# Swapping side chains on a minibinder for a DUF1877 protein

The target is a DUF1877 domain-containing protein from Flavobacteriaceae.

Target sequence: MSQSVNLYQISKKNFEEFSNNHESFDFNFSENNSSIFDQNFEGLLYLFSTYYDQQLPESLEKLFFPKDFIGKDIDFNEIDFDNIEDFPESTSISFINPTTISEVNTFLHTIENDKILASYNADDFNLNNIYPGVWHNDESEDQAFNKRHLAEGLQLLKETISQASNNENYILFFGN

Starting binder sequence: SLEYVGTYRSRNFKALIYEDEDEDGDEIYIVVVKDKDNNVVKVARLPTFRKLQLYSRLYVEKLEAELAQ

Predicted complex (target, then binder):
Amino acid sequence: MSQSVNLYQISKKNFEEFSNNHESFDFNFSENNSSIFDQNFEGLLYLFSTYYDQQLPESLEKLFFPKDFIGKDIDFNEIDFDNIEDFPESTSISFINPTTISEVNTFLHTIENDKILASYNADDFNLNNIYPGVWHNDESEDQAFNKRHLAEGLQLLKETISQASNNENYILFFGN
Amino acid sequence: SLEYVGTYRSRNFKALIYEDEDEDGDEIYIVVVKDKDNNVVKVARLPTFRKLQLYSRLYVEKLEAELAQ
Repeated sequence: MSQSVNLYQISKKNFEEFSNNHESFDFNFSENNSSIFDQNFEGLLYLFSTYYDQQLPESLEKLFFPKDFIGKDIDFNEIDFDNIEDFPESTSISFINPTTISEVNTFLHTIENDKILASYNADDFNLNNIYPGVWHNDESEDQAFNKRHLAEGLQLLKETISQASNNENYILFFGN
Repeated sequence: SLEYVGTYRSRNFKALIYEDEDEDGDEIYIVVVKDKDNNVVKVARLPTFRKLQLYSRLYVEKLEAELAQ
């Protein structure tokens, strides 16, 4: 099993339908509405965090730590952490709204990719347990978990946020 | 042997998620929660990945709330 994050774009109309009937909504995943970050989303977060000396800008904080969700969520105050056998499973889906997406888009336009990517240090990534923990510097064409993999992720992030902002979409966060 | 299969990260904590096999050969999922200084503050084992994911998120949220007080 591997961790990936899908930033799923959904129109305002379809988001309202989803939020009103969240357990039976039929998602139609496609290349046009899905941006898949293949095991590099935490790496992007760490890259930004390192660049900003662990003081992540508010816009990026909203992107990487969304507070809003749809579905049945469970408060940690309602949980018995000792009840392993009957521990529940979550069906909630985190999201960010068009206003937040516009703010993130504006912020991302101020960033030069090469400056952010200069924070990449494979040994530092691995020492700090950045998933998947196999970061390296081999830039051979068929390799991943290197600076290029993060560069591709950063570009995908900018394109995803720009497209969602232009269309006034919501973004839902799907993950493994 | 342990397989590193995921993570959940918050502002002050990280949850490292592993897959292993129990004594009977059945899959089991393990979370190790660490603070910013890499001190282990929680270890838990749950039978499914989805349960462990929720456990990890809720426990980290609990720790963040306690830290903010």

All structures and binding effects here are computed, not measured.

## The helix and neighbouring strands

Trial 1. The starting design is our reference until a variant outranks it. Its helix residue Arg50 rests against target Glu89. Is R50K a favourable swap?

Result: It is predicted to be neutral. Lysine keeps both the positive charge and the Glu89 contact.

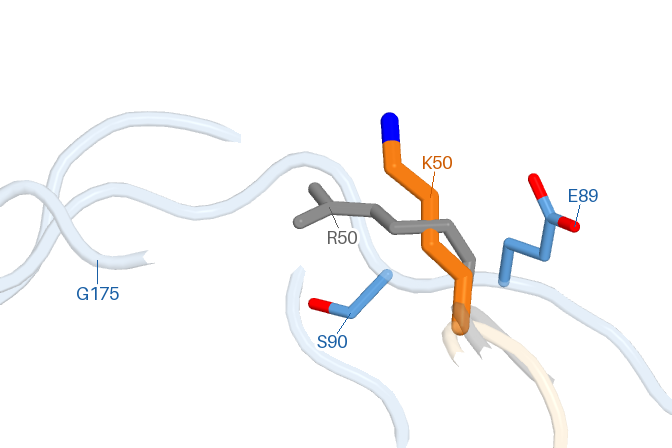
R50K near target Glu89 and Ser90, with the old side chain gray, the new one orange and target residues blue. In every panel, a dashed line is a polar contact in that particular model; only those that persist from model to model count as bonds in the text.

Trial 2. Binder Thr7, on the first strand, touches target Glu42 and Tyr131 while its backbone hydrogen-bonds to Gln3. Does T7S improve binding?

Result: Yes, predicted binding improves, and this variant becomes the reference. Serine keeps the backbone bond and adds a hydrogen bond to Glu42. Without threonine's methyl group, the hydroxyl may turn more easily toward the carboxylate.

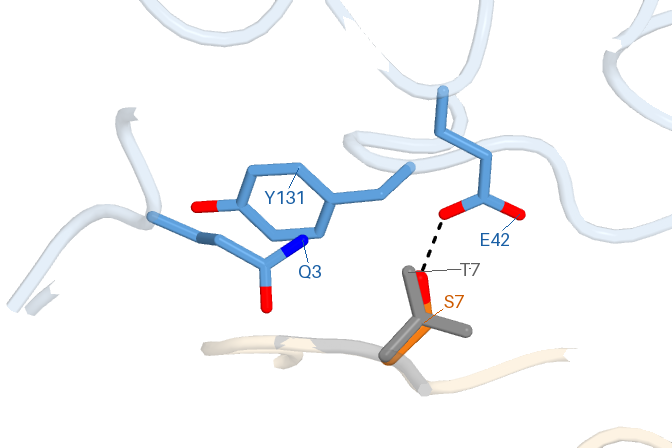
T7S with target Gln3, Glu42 and Tyr131.

Trial 3. On the binder's helix, Lys62 lies against target Phe76 and Phe81. Would K62I bind less well than the reference?

Result: Yes, it is expected to. Isoleucine reaches only Phe81, and binder Ala65 also loses Phe76. Lysine's long, flexible chain probably spans the two rings better.

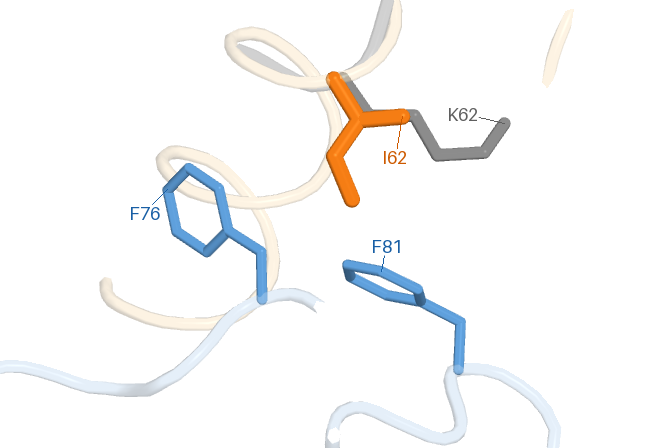
K62I beside target Phe76 and Phe81.

Trial 4. Leu46, on the binder's fourth strand, nestles against target Ile84 and Phe87. Is L46F a favourable change?

Result: In the prediction, it neither helps nor harms. Phenylalanine meets the same partners, suggesting that either hydrophobic side chain suits this patch.

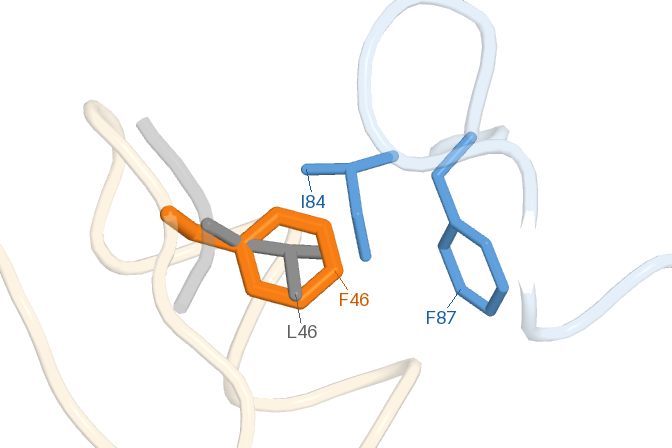
L46F with target Ile84 and Phe87.

Trial 5. The binder's helix sets Leu54 against the target loop from Phe87 to Ser90. Does L54D represent an improvement?

Result: No, it is a predicted regression. Aspartate hydrogen-bonds to target Ser90 and touches Ile74, but gives up Phe87, Pro88 and Glu89. The new bonds probably cannot repay the lost packing and the cost of partly burying a charge.

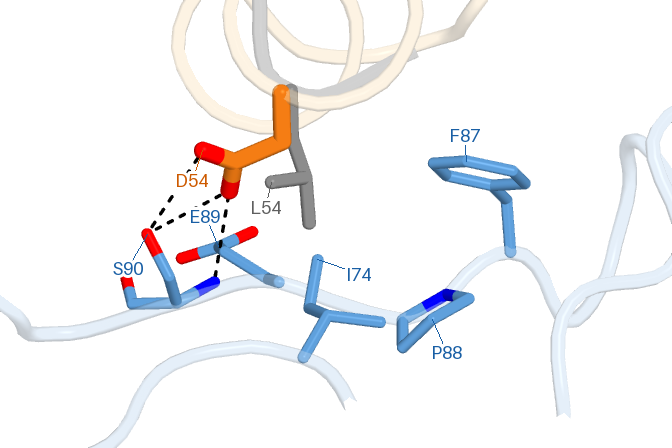
L54D among target Ile74, Phe87, Pro88, Glu89 and Ser90.

Trial 6. Lys34, on the binder's third strand, only grazes target Asn129. Would K34Q weaken binding?

Result: No, modelled binding is about the same. Glutamine hydrogen-bonds to Asn129 while binder Lys14 stops doing so, which looks like an even trade.

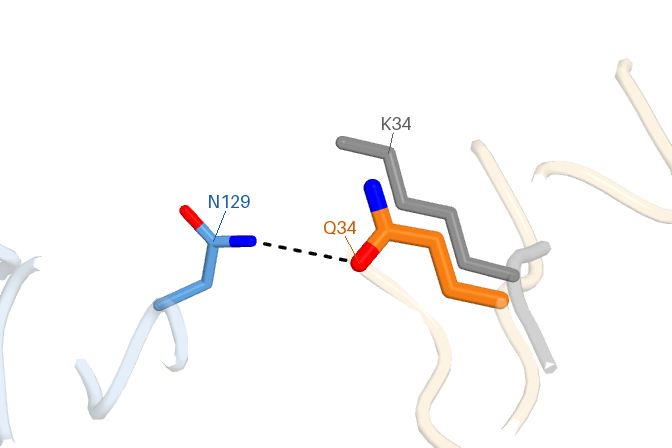
K34Q beside target Asn129.

Trial 7. In the reference, binder helix residue Gln53 brushes the target's last residue, Asn176. Is Q53K favourable?

Result: The computed effect is neutral. Lysine makes fuller contact with Asn176, to no apparent benefit.

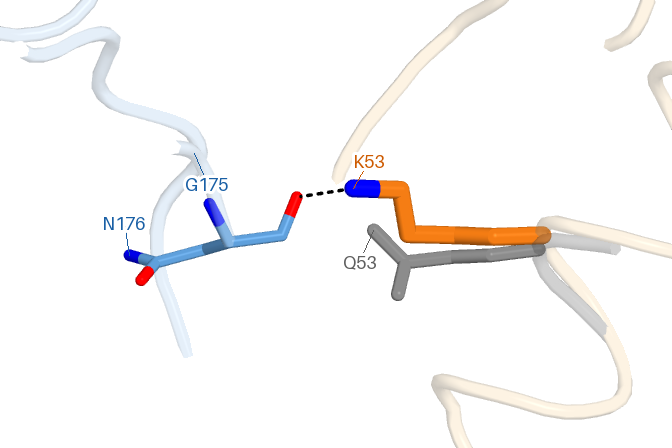
Q53K near target Gly175 and Asn176.

## The first strand and its loop

Trial 8. Binder loop residue Arg11 forms a salt bridge with target Glu61. Does R11W improve on the reference?

Result: No, predicted binding is neither better nor worse. Tryptophan lies against target Leu56 and Glu61, and that packing may offset the missing charge pair.

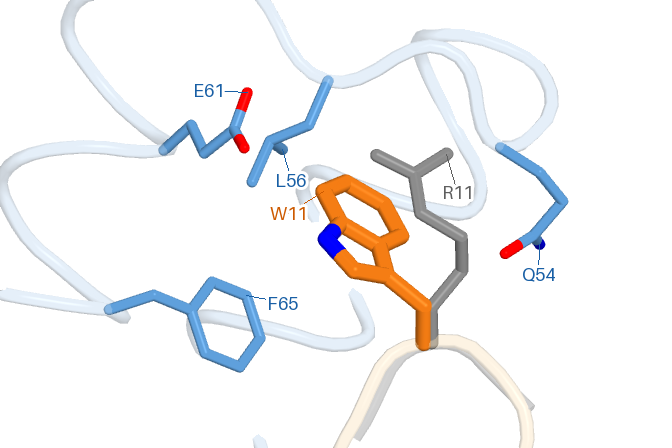
R11W with target Gln54, Leu56, Glu61 and Phe65.

Trial 9. Gly6, on the binder's first strand, makes only faint contact with target Gln3 and Tyr131. Would G6L bind less well?

Result: Yes, weaker binding is predicted. Leucine reaches target Gln3 and Asn176, but binder Arg57 loses its salt bridge to target Asp73. Leucine's particular shape may shift the binder, though the contacts leave the cause open.

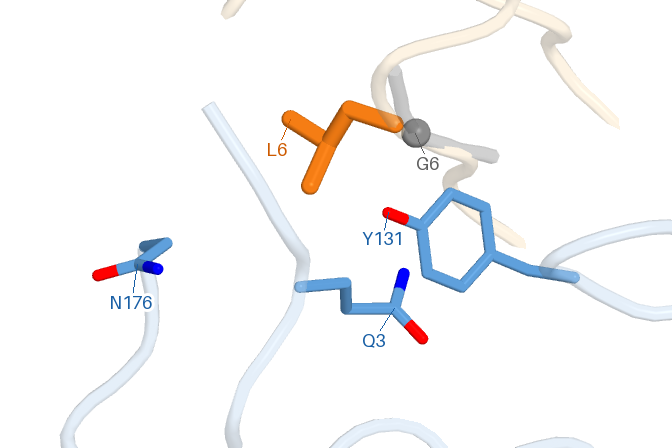
G6L among target Gln3, Tyr131 and Asn176.

Trial 10. Binder loop residue Ser10 has no lasting contact with the target. Is S10R a favourable swap?

Result: Yes, it is predicted to be, and it joins T7S in the reference. Arginine lies against target Phe65 and takes over the Glu61 salt bridge from binder Arg11. Position 10 may be the better place for that charge, since it offers aromatic packing too.

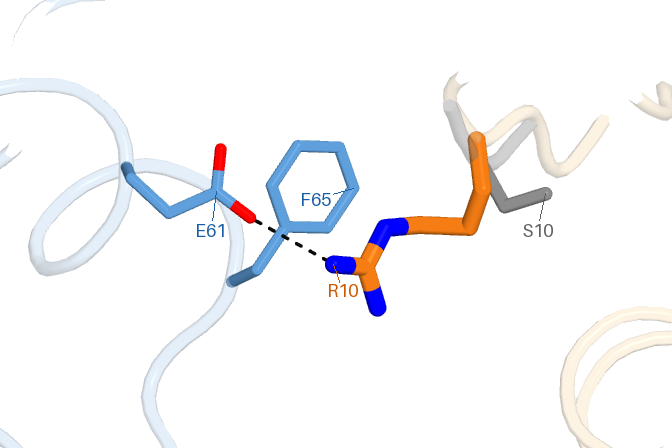
S10R beside target Glu61 and Phe65.

## Across the helix and first strand

Trial 11. Binder Arg50 now only skims target Glu89. Does R50K improve this reference?

Result: No, computed binding holds level. Lysine's contact is just as faint, so the choice of positive side chain seems to matter little.

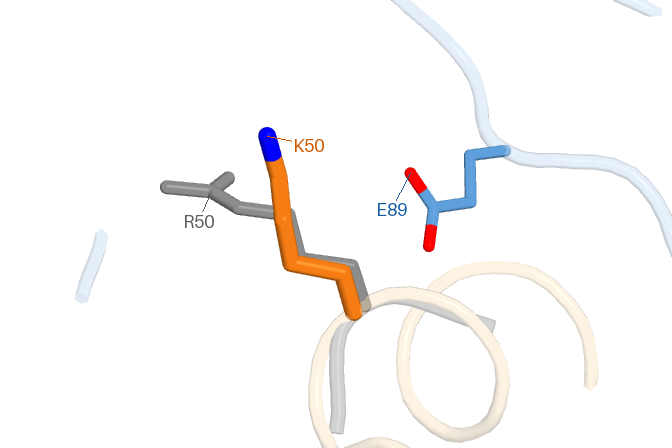
R50K near target Glu89.

Trial 12. Val5, on the binder's first strand, sits against target Met1. Would V5W bind less well than the reference?

Result: Yes, predicted binding is far worse. Tryptophan touches target Met1 and Gln3, but binder Ser7 loses its backbone bond to Gln3, and binder Arg9 its packing against target Glu42. The bulky ring probably pushes the strand out of place.

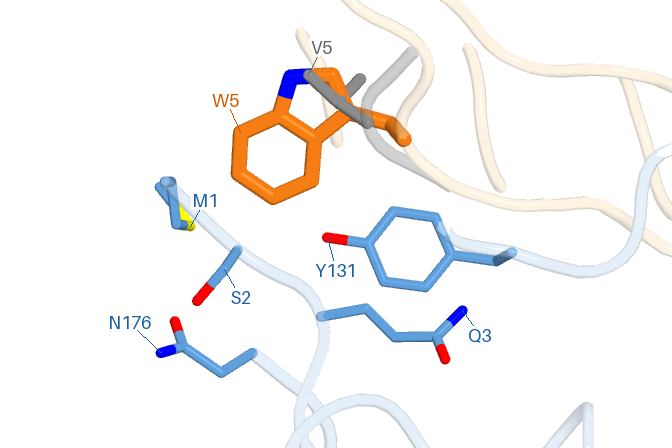
V5W with target Met1, Gln3 and Tyr131.

Trial 13. From the binder's helix, Arg57 forms a salt bridge with target Asp73. Is R57N favourable?

Result: No, it is modelled as unfavourable. Asparagine finds no stable partner, probably because it is too short and lacks a charge. The bridge from binder Arg10 to target Glu61 also disappears.

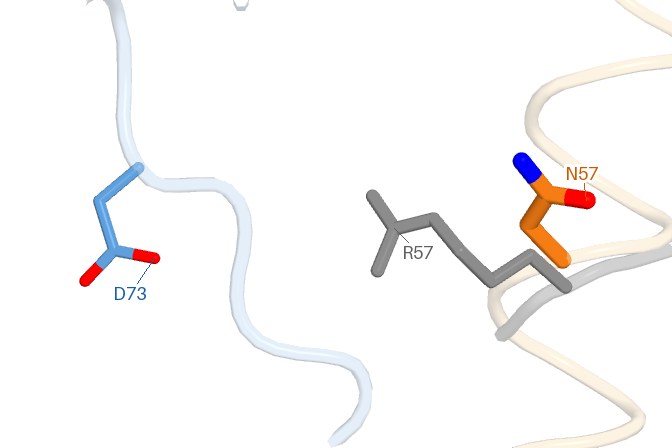
R57N near target Asp73.

Trial 14. Tyr4, on the binder's first strand, covers target Tyr131, Pro132 and Gly133 and hydrogen-bonds to the backbone of Asn129. Is Y4V an improvement?

Result: No, predicted binding declines. Valine merely touches Asn129. It seems too small to cover this loop, and it has no hydroxyl to offer.

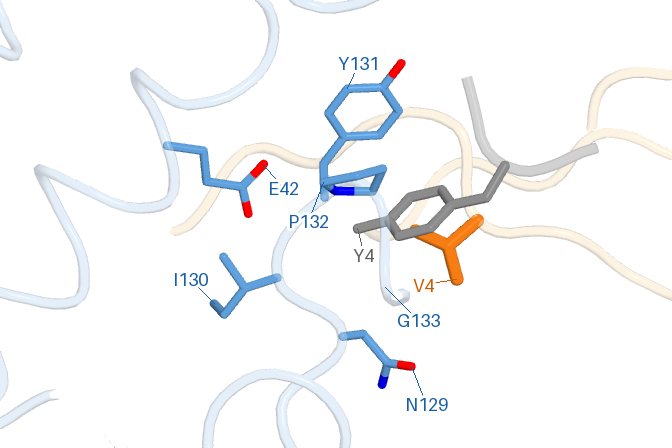
Y4V beside the target loop from Asn129 to Gly133.

Trial 15. Binder Gly6 still sits just within reach of target Gln3 and Tyr131. Would G6Y weaken binding?

Result: No, it is expected to bind about as well. Tyrosine settles against Gln3. Size alone therefore cannot explain leucine's result, and a flat ring may fit where a branched chain does not.

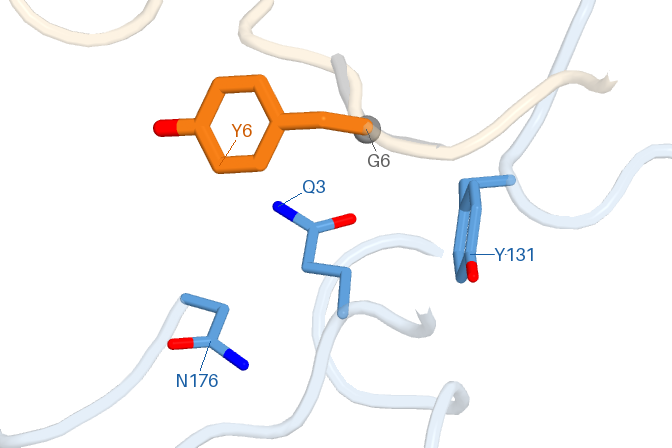
G6Y among target Gln3, Tyr131 and Asn176.

Trial 16. Leu52, on the binder's helix, makes no consistent contact with the target. Is L52A a favourable change?

Result: Yes, the prediction is favourable, and the reference takes on this swap. Alanine has no regular target partner either. Binder Tyr8 gains contact with target Phe65, so the effect may be indirect, but the local contacts do not explain it.

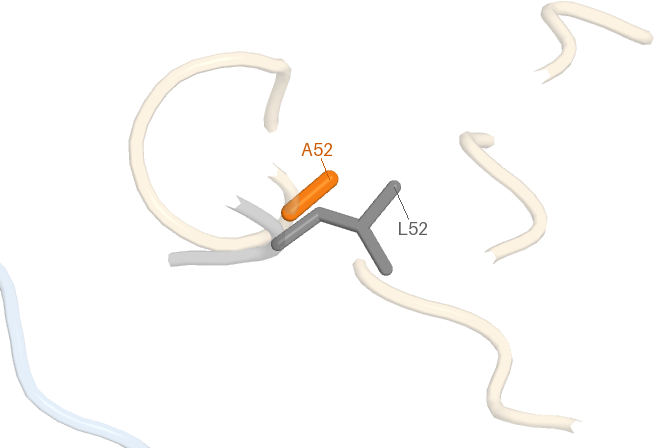
L52A, with no target residue near enough to show.

Trial 17. Binder Gln53 now lightly touches target Gln3 and Asn176. Does Q53K improve binding in this setting?

Result: No, the prediction is essentially unchanged. Lysine rests on Asn176 and hydrogen-bonds to its backbone, but a bond to a possibly mobile chain end may be worth little.

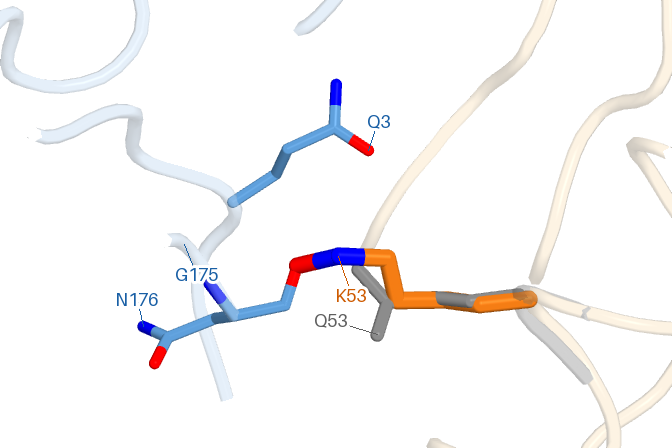
Q53K with target Gln3, Gly175 and Asn176.

Trial 18. Binder Tyr4 still spans target Tyr131 to Gly133 and bonds to the Asn129 backbone. Would Y4R bind less well?

Result: Yes, computed binding weakens. Arginine keeps the bond and the Tyr131 contact but loses Pro132 and Gly133, while binder Val5 lets go of target Met1, Gln3 and Tyr131. As with Y4V, the likely loss is a broad ring that helps seat the strand.

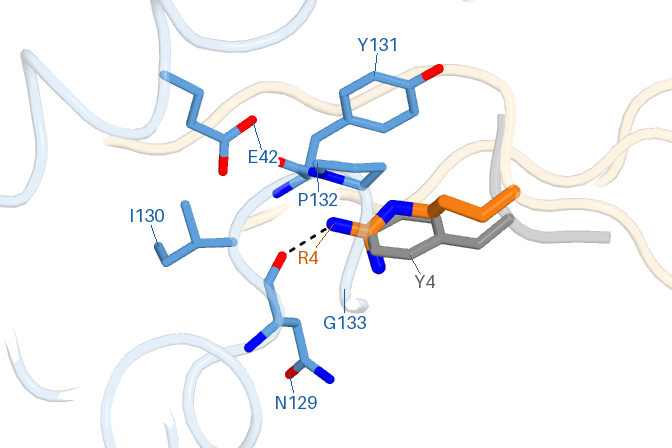
Y4R beside the target loop from Asn129 to Gly133.

## The whole interface

The best design carries T7S, S10R and L52A, and its predicted binding ranks far above that of the start, with a confidently modelled interface.

Final binder sequence: SLEYVGSYRRRNFKALIYEDEDEDGDEIYIVVVKDKDNNVVKVARLPTFRKAQLYSRLYVEKLEAELAQ

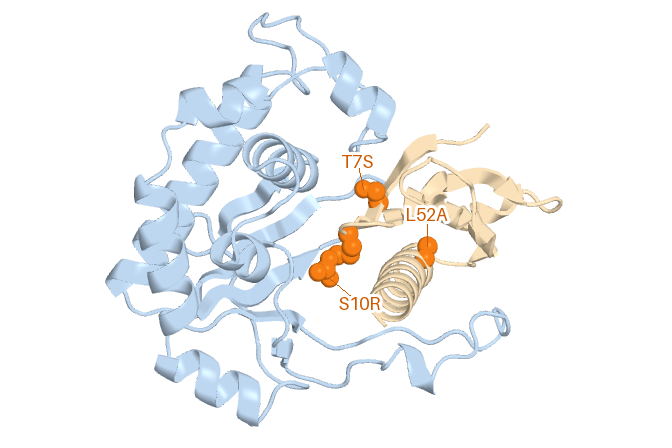
The final complex, with the target pale blue, the binder pale orange and side chains that differ from the start as orange spheres.

Along the binder's first strand and loop, the predictions favour tyrosine at 4 to cover the loop around target Pro132, a compact valine at 5, and serine at 7 to bond with target Glu42. Arginines at 9 and 10 pair with target Glu42 and Glu61.

On the binder's helix, they favour a hydrophobic leucine at 54, arginine at 57 for target Asp73, and a long lysine at 62 across target Phe76 and Phe81. Binder Tyr55 and Leu58 add packing, though neither is varied here. Alanine is preferred to leucine at 52, for unclear reasons, while positions 11, 34, 46, 50 and 53 tolerate the swaps tried.

The predictions argue most strongly against tryptophan at binder position 5. They also disfavour losing the ring at 4, leucine at 6, aspartate at 54, a short neutral side chain at 57 and isoleucine at 62.